Scientist: The target is a bacterial polymer-forming cytoskeletal protein, and the binder is an 85-residue helical minibinder.

Target sequence: MIDGTYKIQMDSPVGAKEGTAVLITSGEKLTGSLTAMGVQIDIENGKVTDNSFTFGGKLESFVGPVIFAVGGSVEGDTIQGIAHIANRDFVFTGTRE

Starting binder: PNLDVDLDKGTMSKEEAIKFLKFMIENPAKDVKRYFKENEKKWKRLGRELAQDPEQLEILIILGLAAKAIDDKEALRTILEDVEQ

Folding the sequences together gives this model.
């Protein structure tokens, strides 16, 4: 089951980053949001197959939009995957709260 | 409103991001939006340069979060507090 609220950790060149993901499934669709530094960002174009998911999003910016795409899976209470941000790939992991 | 940050050097330090966040908090949102409209080309050039440097990705994300929170002073303060840690 993918649905839940997850505490996420993602490694970066400047250290570990933490965030929260709320994932909601309805059939093959995934919706929800991400929260980083107190700012909530909506998930776009989310899709689910078995225990795997993909979604995208866009963070509007004065420096242009920051586009991200995420793919991953849930196993029990753990979540893992890869986030593609600004032409870079980052591994993330997390746990269901 | 005036922001004293060098946009032409191709990088932005965390200290400069803090100045930017304070500028956004301390001024009305419409004045901040006008500043960005007047300096749009410089900011977009900086963004492209930040995206090429792995050490600057955090700054790029901070700027994006700040932009999303441009009308929300409480959210901007939360970003500032997190950056200042």
């Amino acid at each position: 089951m993918i649905d839940g609220t997850y505490k996420i950790q993602m490694d970066s060149p400047v250290g570990a980053k933490e965030g929260t993901a709320v994932l909601i499934t309805s059939g093959e669709k995934l919706t929800g949001s991400l929260t980083a530094m107190g700012v909530q960002i909506d998930i776009e174009n989310g899709k689910v197959t078995d225990n795997s998911f993909t979604f995208g999003g866009k963070l509007e910016s004065f420096v242009g939009p920051v586009i991200f795409a995420v793919g991953g899976s849930v196993e029990g209470d753990t979540i893992q995957g890869i986030a593609h941000i600004a032409n870079r790939d980052f591994v993330f992991t997390g746990t269901r709260e | 409103p005036n922001l004293d940050v060098d946009l032409d050097k191709g990088t932005m330090s965390k200290e400069e991001a803090i100045k930017f966040l304070k500028f956004m908090i301390e001024n009305p949102a419409k004045d901040v939006k006008r500043y960005f409209k007047e300096n749009e080309k410089k900011w977009k050039r900086l963004g492209r340069e930040l995206a090429q440097d792995p050490e600057q990705l955090e700054i790029l994300i901070i700027l994006g979060l700040a932009a999303k929170a441009i009308d929300d002073k409480e959210a901007l303060r939360t970003i500032l507090e997190d950056v200042e840690q």

What is the site like?

Colleague: It is largely hydrophobic, spanning strands and loops that include target M37, V39, L59, F62, V63 and F90. The binder's third helix makes most of the contacts. All the structures and outcomes here are computed predictions, untested by experiment.

Scientist: If the binder carried W43→F and E58→D, would its binding get stronger?

Colleague: No, predicted binding stays about the same. In helix 2, binder F43 keeps tryptophan's contact with target V63 and adds F62. In helix 3, the shorter D58 still touches target V14 but loses the salt bridge to K17. The starting design remains the running best.

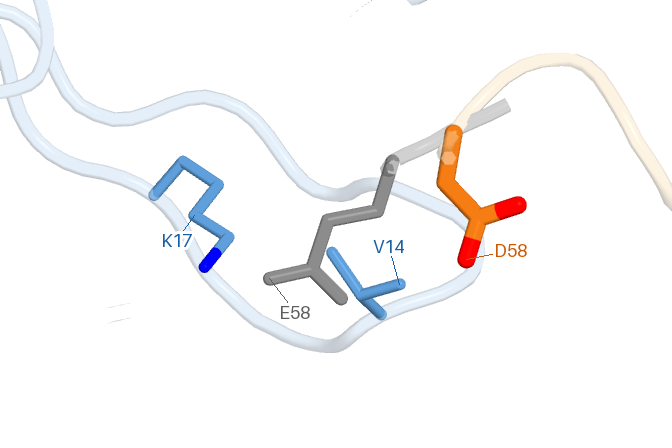
E58→D beside target V14 and K17, with the old side chain gray, the new one orange and target residues blue. Throughout, dashed lines are the polar contacts of just the one model drawn; some don't hold up in repeat predictions, and the text doesn't count them.

Scientist: Before I put W43→Y and I79→K on the order sheet, do they hurt binding?

Colleague: Yes, predicted binding suffers. Binder W43 originally meets target V63, and I79, in helix 4, meets target M37 and V39. The variant cannot be placed reliably. A charge against that greasy patch may be costly, though this step doesn't separate the mutations.

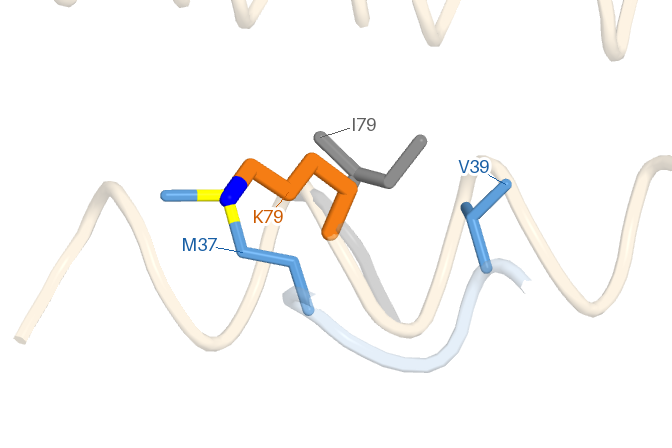
I79→K laid onto the earlier design's pose, near target M37 and V39.

Scientist: Suppose E58→D and D82→S were present. Would this be a poorer binder?

Colleague: No, it is predicted to be about as good. Binder S82, in helix 4, keeps aspartate's contact with target M37. Binder D58 again gives up the salt bridge to target K17, so that pairing looks dispensable.

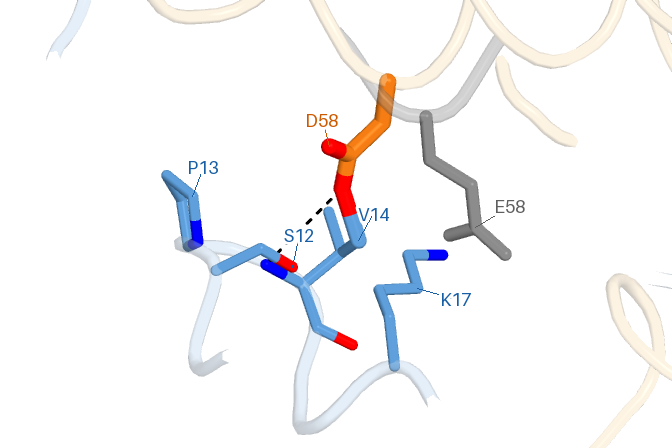
E58→D with target S12, P13, V14 and K17.

Scientist: Does the P54→N variant outperform the running best?

Colleague: No, it is predicted to underperform badly. Binder P54, in helix 3, rests against target R88, and with asparagine no dependable bound arrangement emerges. Proline's rigid ring may help set the helix's position, but that is an inference.

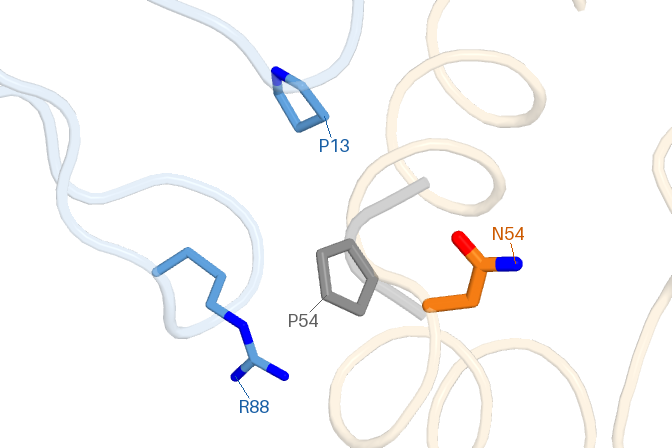
P54→N near target P13 and R88.

Scientist: Is M24→I with E26→K an upgrade?

Colleague: No, it's a sideways move in the predictions. Both sit in helix 1. Binder I24 gains a contact with target F62, to no evident benefit, while position 26 has no stable target partner with either charge.

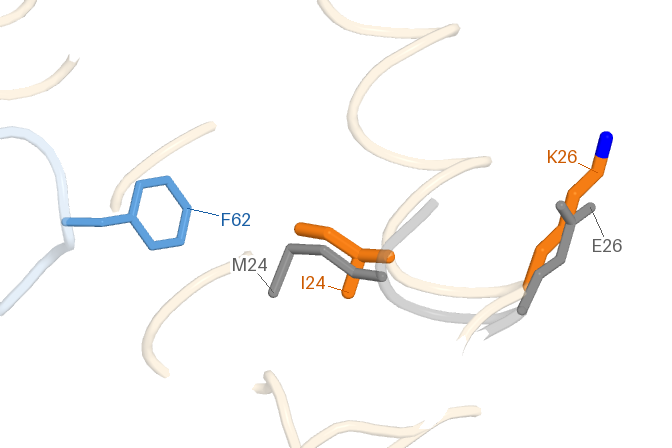
M24→I and E26→K, with target F62.

Scientist: Do W43→Y and L63→Y hurt binding?

Colleague: No, modelled binding is essentially unchanged. Binder Y43 keeps the contact with target V63. In helix 3, L63 only grazes target S61, F62 and V63, whereas tyrosine settles against V63. Since Y43 is tolerated here, I79→K is the likelier cause of the earlier loss.

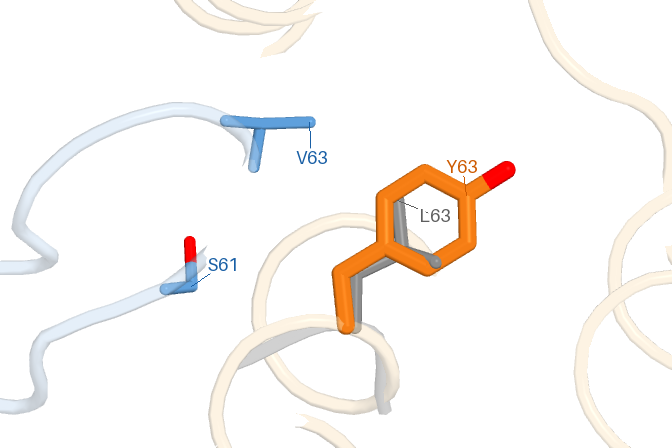
L63→Y beside target S61 and V63.

Scientist: If the binder carried F20→R and L57→I, would binding get stronger?

Colleague: Yes, it is predicted to strengthen. In helix 3, L57 touches only target F90, while the beta-branched isoleucine also reaches I85, N87 and R88. In helix 1, R20 loses phenylalanine's contact with target F62.

Elsewhere, binder Q52's backbone gains a hydrogen bond to target N87, binder E58 gains one to target S12, and binder I61 meets target F90. The binder's P54 contact and its E58 bridge to target K17 disappear. Better seating around target F90 may explain the gain, but neither mutation is isolated. Both enter the running best.

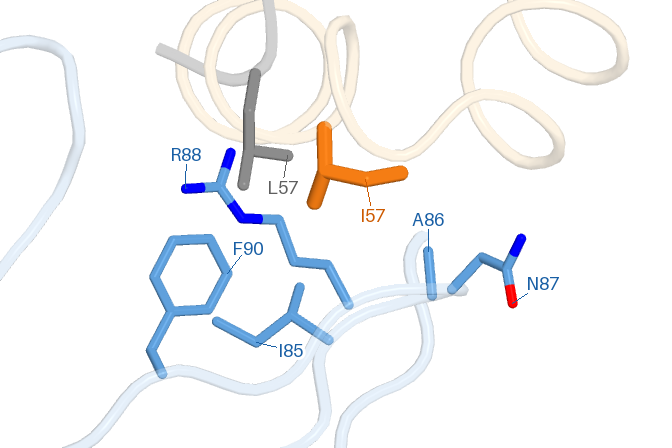
L57→I among target I85, A86, N87, R88 and F90.

Scientist: Before I order I57→A with D82→S, does that pair hurt binding?

Colleague: No, it's predicted to be essentially neutral. Binder A57 keeps target R88 and F90 but loses I85 and N87. Binder position 82 stays against target M37, trading a salt bridge with K17 for a backbone hydrogen bond. Isoleucine's extra reach may therefore be inessential, though the running best retains it.

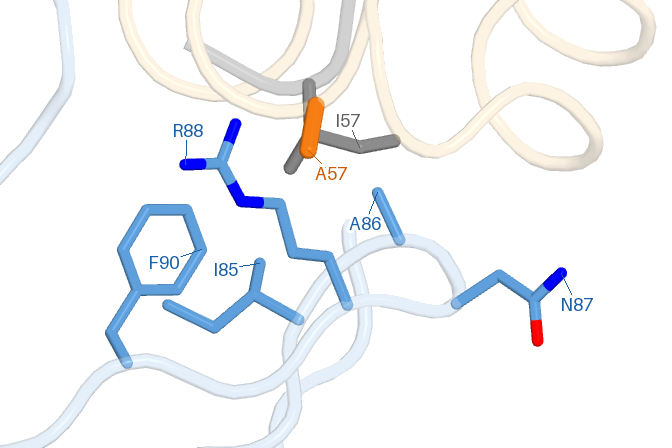
I57→A among target I85, A86, N87, R88 and F90.

Scientist: Suppose L65→Y were present. Would the binder be poorer?

Colleague: Yes, far poorer by prediction. Binder L65, in helix 3, lies against target M37, V39 and L59. Tyrosine keeps these and adds A36, but the binder's recently gained Q52, E58 and I61 interactions vanish, while its P54 contact returns. The bulkier ring probably shifts the binder on the site.

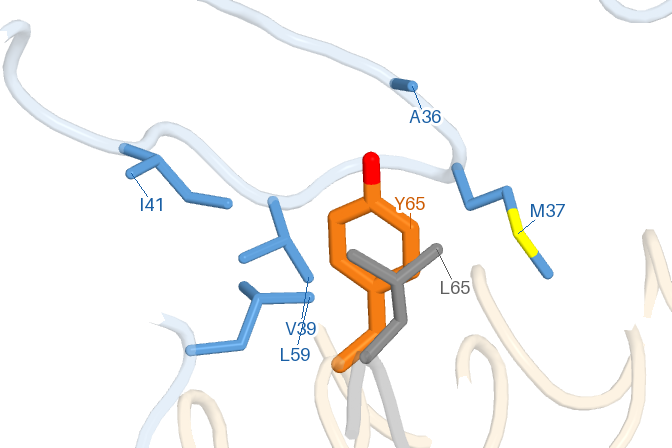
L65→Y with target A36, M37, V39, I41 and L59.

Scientist: Does E58→S outperform the running best?

Colleague: No, they are expected to perform alike. Serine preserves the hydrogen bond to target S12 and contacts with P13 and V14, but loses glutamate's salt bridge to R88. The binder gains some packing elsewhere and loses its D82 salt bridge. A charge at 58 seems optional.

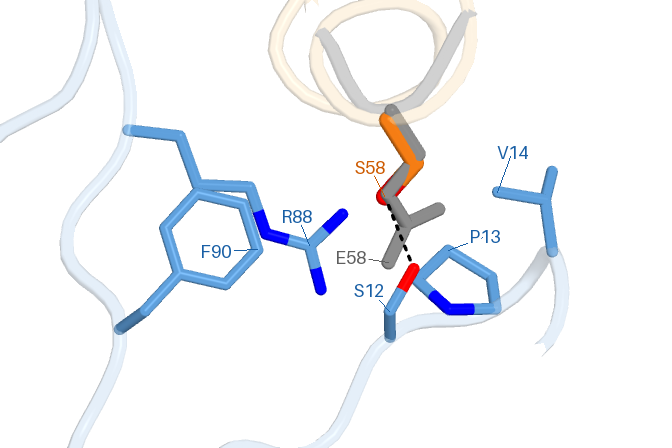
E58→S near target S12, P13, V14, R88 and F90.

Scientist: Is E16→Q with A67→V an upgrade?

Colleague: No, it's a large predicted downgrade. Binder position 16, in helix 1, has no lasting target contact either way, and position 67, in helix 3, touches target S61 and F62 with either side chain. The contacts don't explain the loss, though valine might crowd that loop.

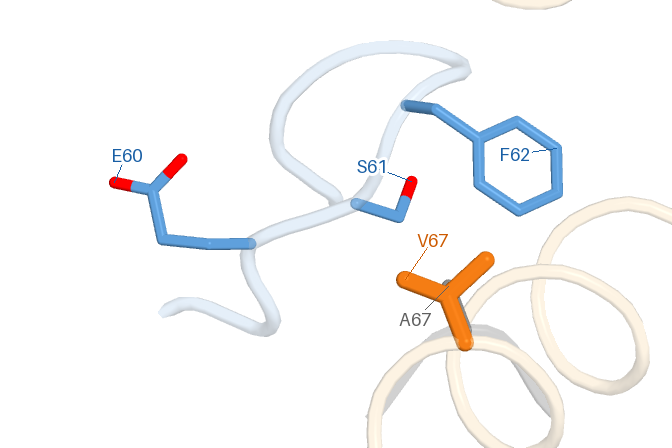
A67→V beside target E60, S61 and F62.

Scientist: Do A67→G and I79→M hurt binding?

Colleague: No, they are predicted to help greatly, and both join the running best. Without alanine's methyl, binder G67 only skims target S61 and F62, while flexible M79 keeps isoleucine's contact with target M37. Binder I57 and L65 gain target A86 and A36 respectively, although the binder's T78 contact and D82 salt bridge go. Glycine may give the loop room, or methionine may fit better; this step cannot tell which.

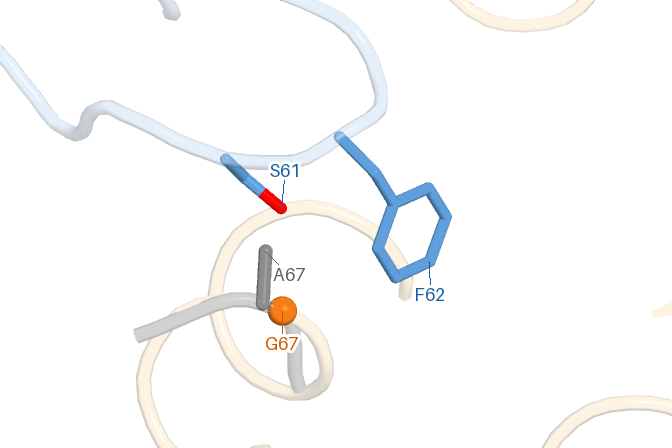
A67→G beside target S61 and F62.

Scientist: If the binder carried G47→V and A51→L, would binding get stronger?

Colleague: No, it is predicted to weaken sharply. In helix 2, G47 lightly brushes target V63, and binder A51 brushes target A86 and N87. The variant has no trustworthy placement, perhaps because at least one position lacks room for a larger side chain.

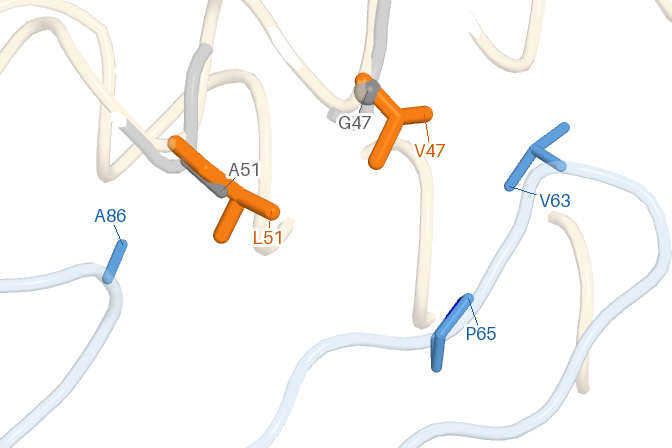
G47→V and A51→L near target V63, P65 and A86.

Scientist: Before A51→F and I61→K go on the order sheet, do they hurt binding?

Colleague: Yes, predicted binding suffers severely, and the complex's arrangement becomes uncertain. Binder I61, in helix 3, normally lies on target I85 and F90, a poor setting for lysine's charge. Replacing the small A51 with phenylalanine could also crowd target A86 and N87. Either could be responsible.

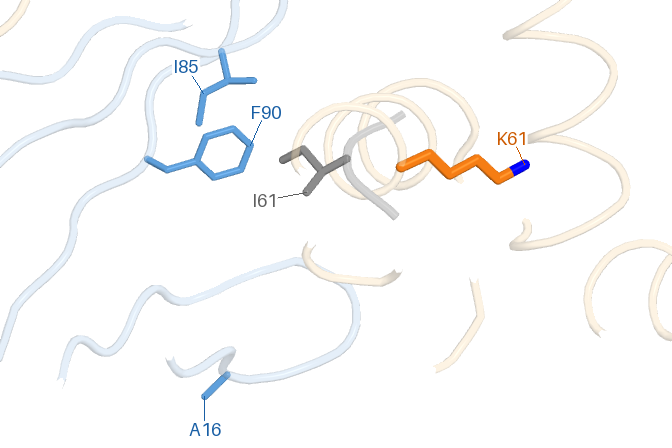
I61→K with target A16, I85 and F90.

Scientist: Suppose K22→E were present. Would binding be poorer?

Colleague: No, it is modelled as about the same. This helix 1 position makes no consistent target contact before or after, which probably explains why reversing its charge matters little.

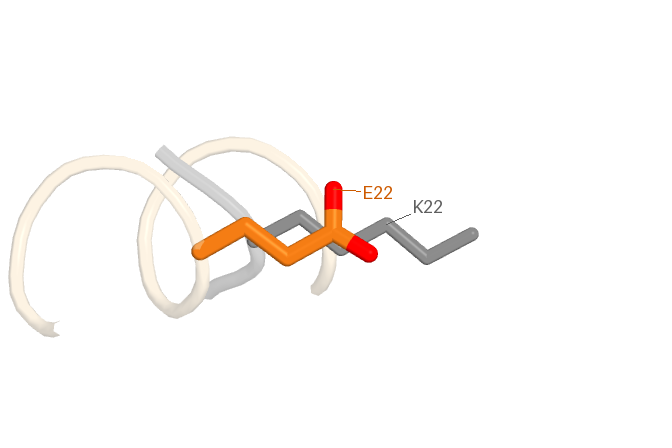
K22→E, with no target residue close enough to draw.

Scientist: Does E58→Q with G64→H outperform the running best?

Colleague: No, it falls far behind in the predictions. Binder Q58 keeps target P13 and V14 but loses S12, F90 and the R88 salt bridge. In helix 3, G64's backbone hydrogen-bonds to target S61; histidine presses on target L59, E60 and S61, bonding to the backbone of the latter two. Meanwhile binder M24 loses target F62, and binder L65 loses target A36 and L59. Since position 58 tolerates other mutations, histidine acting as a wedge is the likelier cause.

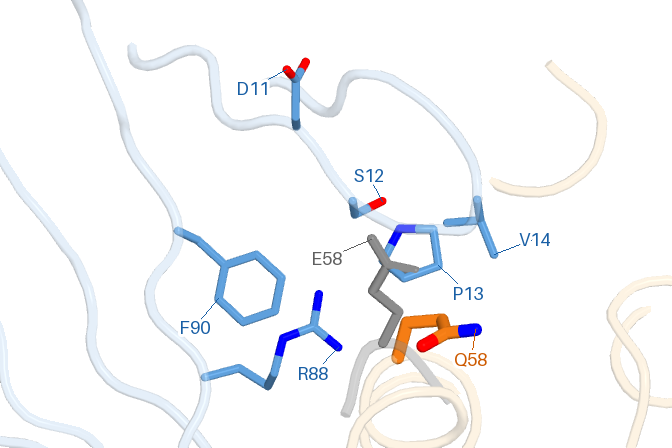
E58→Q near target D11, S12, P13, V14, R88 and F90.

Scientist: Is R20→V an upgrade over the running best?

Colleague: Yes, it's a predicted upgrade, and it is kept. Arginine has no regular target partner, whereas valine just reaches target F62. Binder I62 gains target M37 and binder M79 gains target V39, while binder I57 loses target A86. A compact nonpolar group may suit the aromatic neighbour, though so light a contact suggests a partly indirect effect.

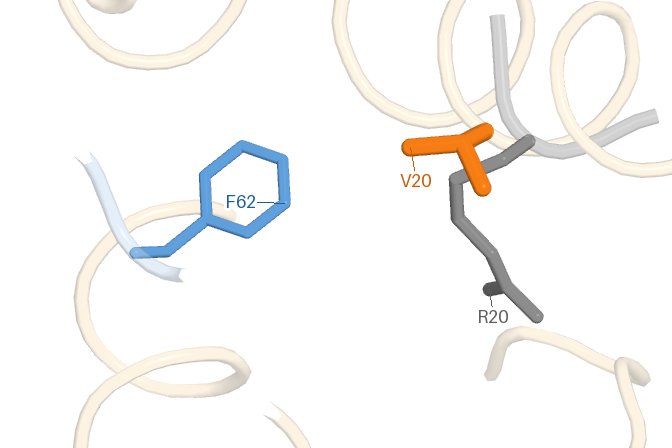
R20→V with target F62.

Scientist: Which design comes out best overall?

Colleague: The one carrying F20→V, L57→I, A67→G and I79→M relative to the start. Its predicted binding is far better, and its interface is modelled with confidence.

Final binder: PNLDVDLDKGTMSKEEAIKVLKFMIENPAKDVKRYFKENEKKWKRLGRELAQDPEQIEILIILGLAGKAIDDKEALRTMLEDVEQ

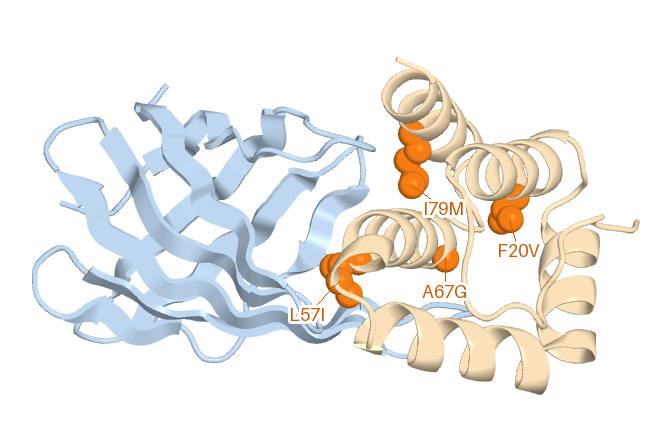
The final complex, with the target pale blue, the binder pale orange and side chains that differ from the start as orange spheres.

Scientist: So what does this target want from a binder?

Colleague: The predictions favor a hydrophobic face on helix 3. Binder I57 and I61 cover target I85 and F90, binder L60 meets target V63 and V66, and binder L65 and K68 lie on target V39, I41 and L59. Around that core, binder M79 covers target M37 and V39, while binder M24, F36, W43 and L63 surround target F62. The backbones of binder Q52 and L63 hydrogen-bond to target N87 and S61 respectively.

On the binder, they favor valine over arginine at 20, proline at 54 and leucine over tyrosine at 65, while the charges at 22, 26, 58 and 82 seem to matter little. Paired mutations suggest, less firmly, keeping 47, 51, 64 and 67 small and avoiding lysine at 61 and 79.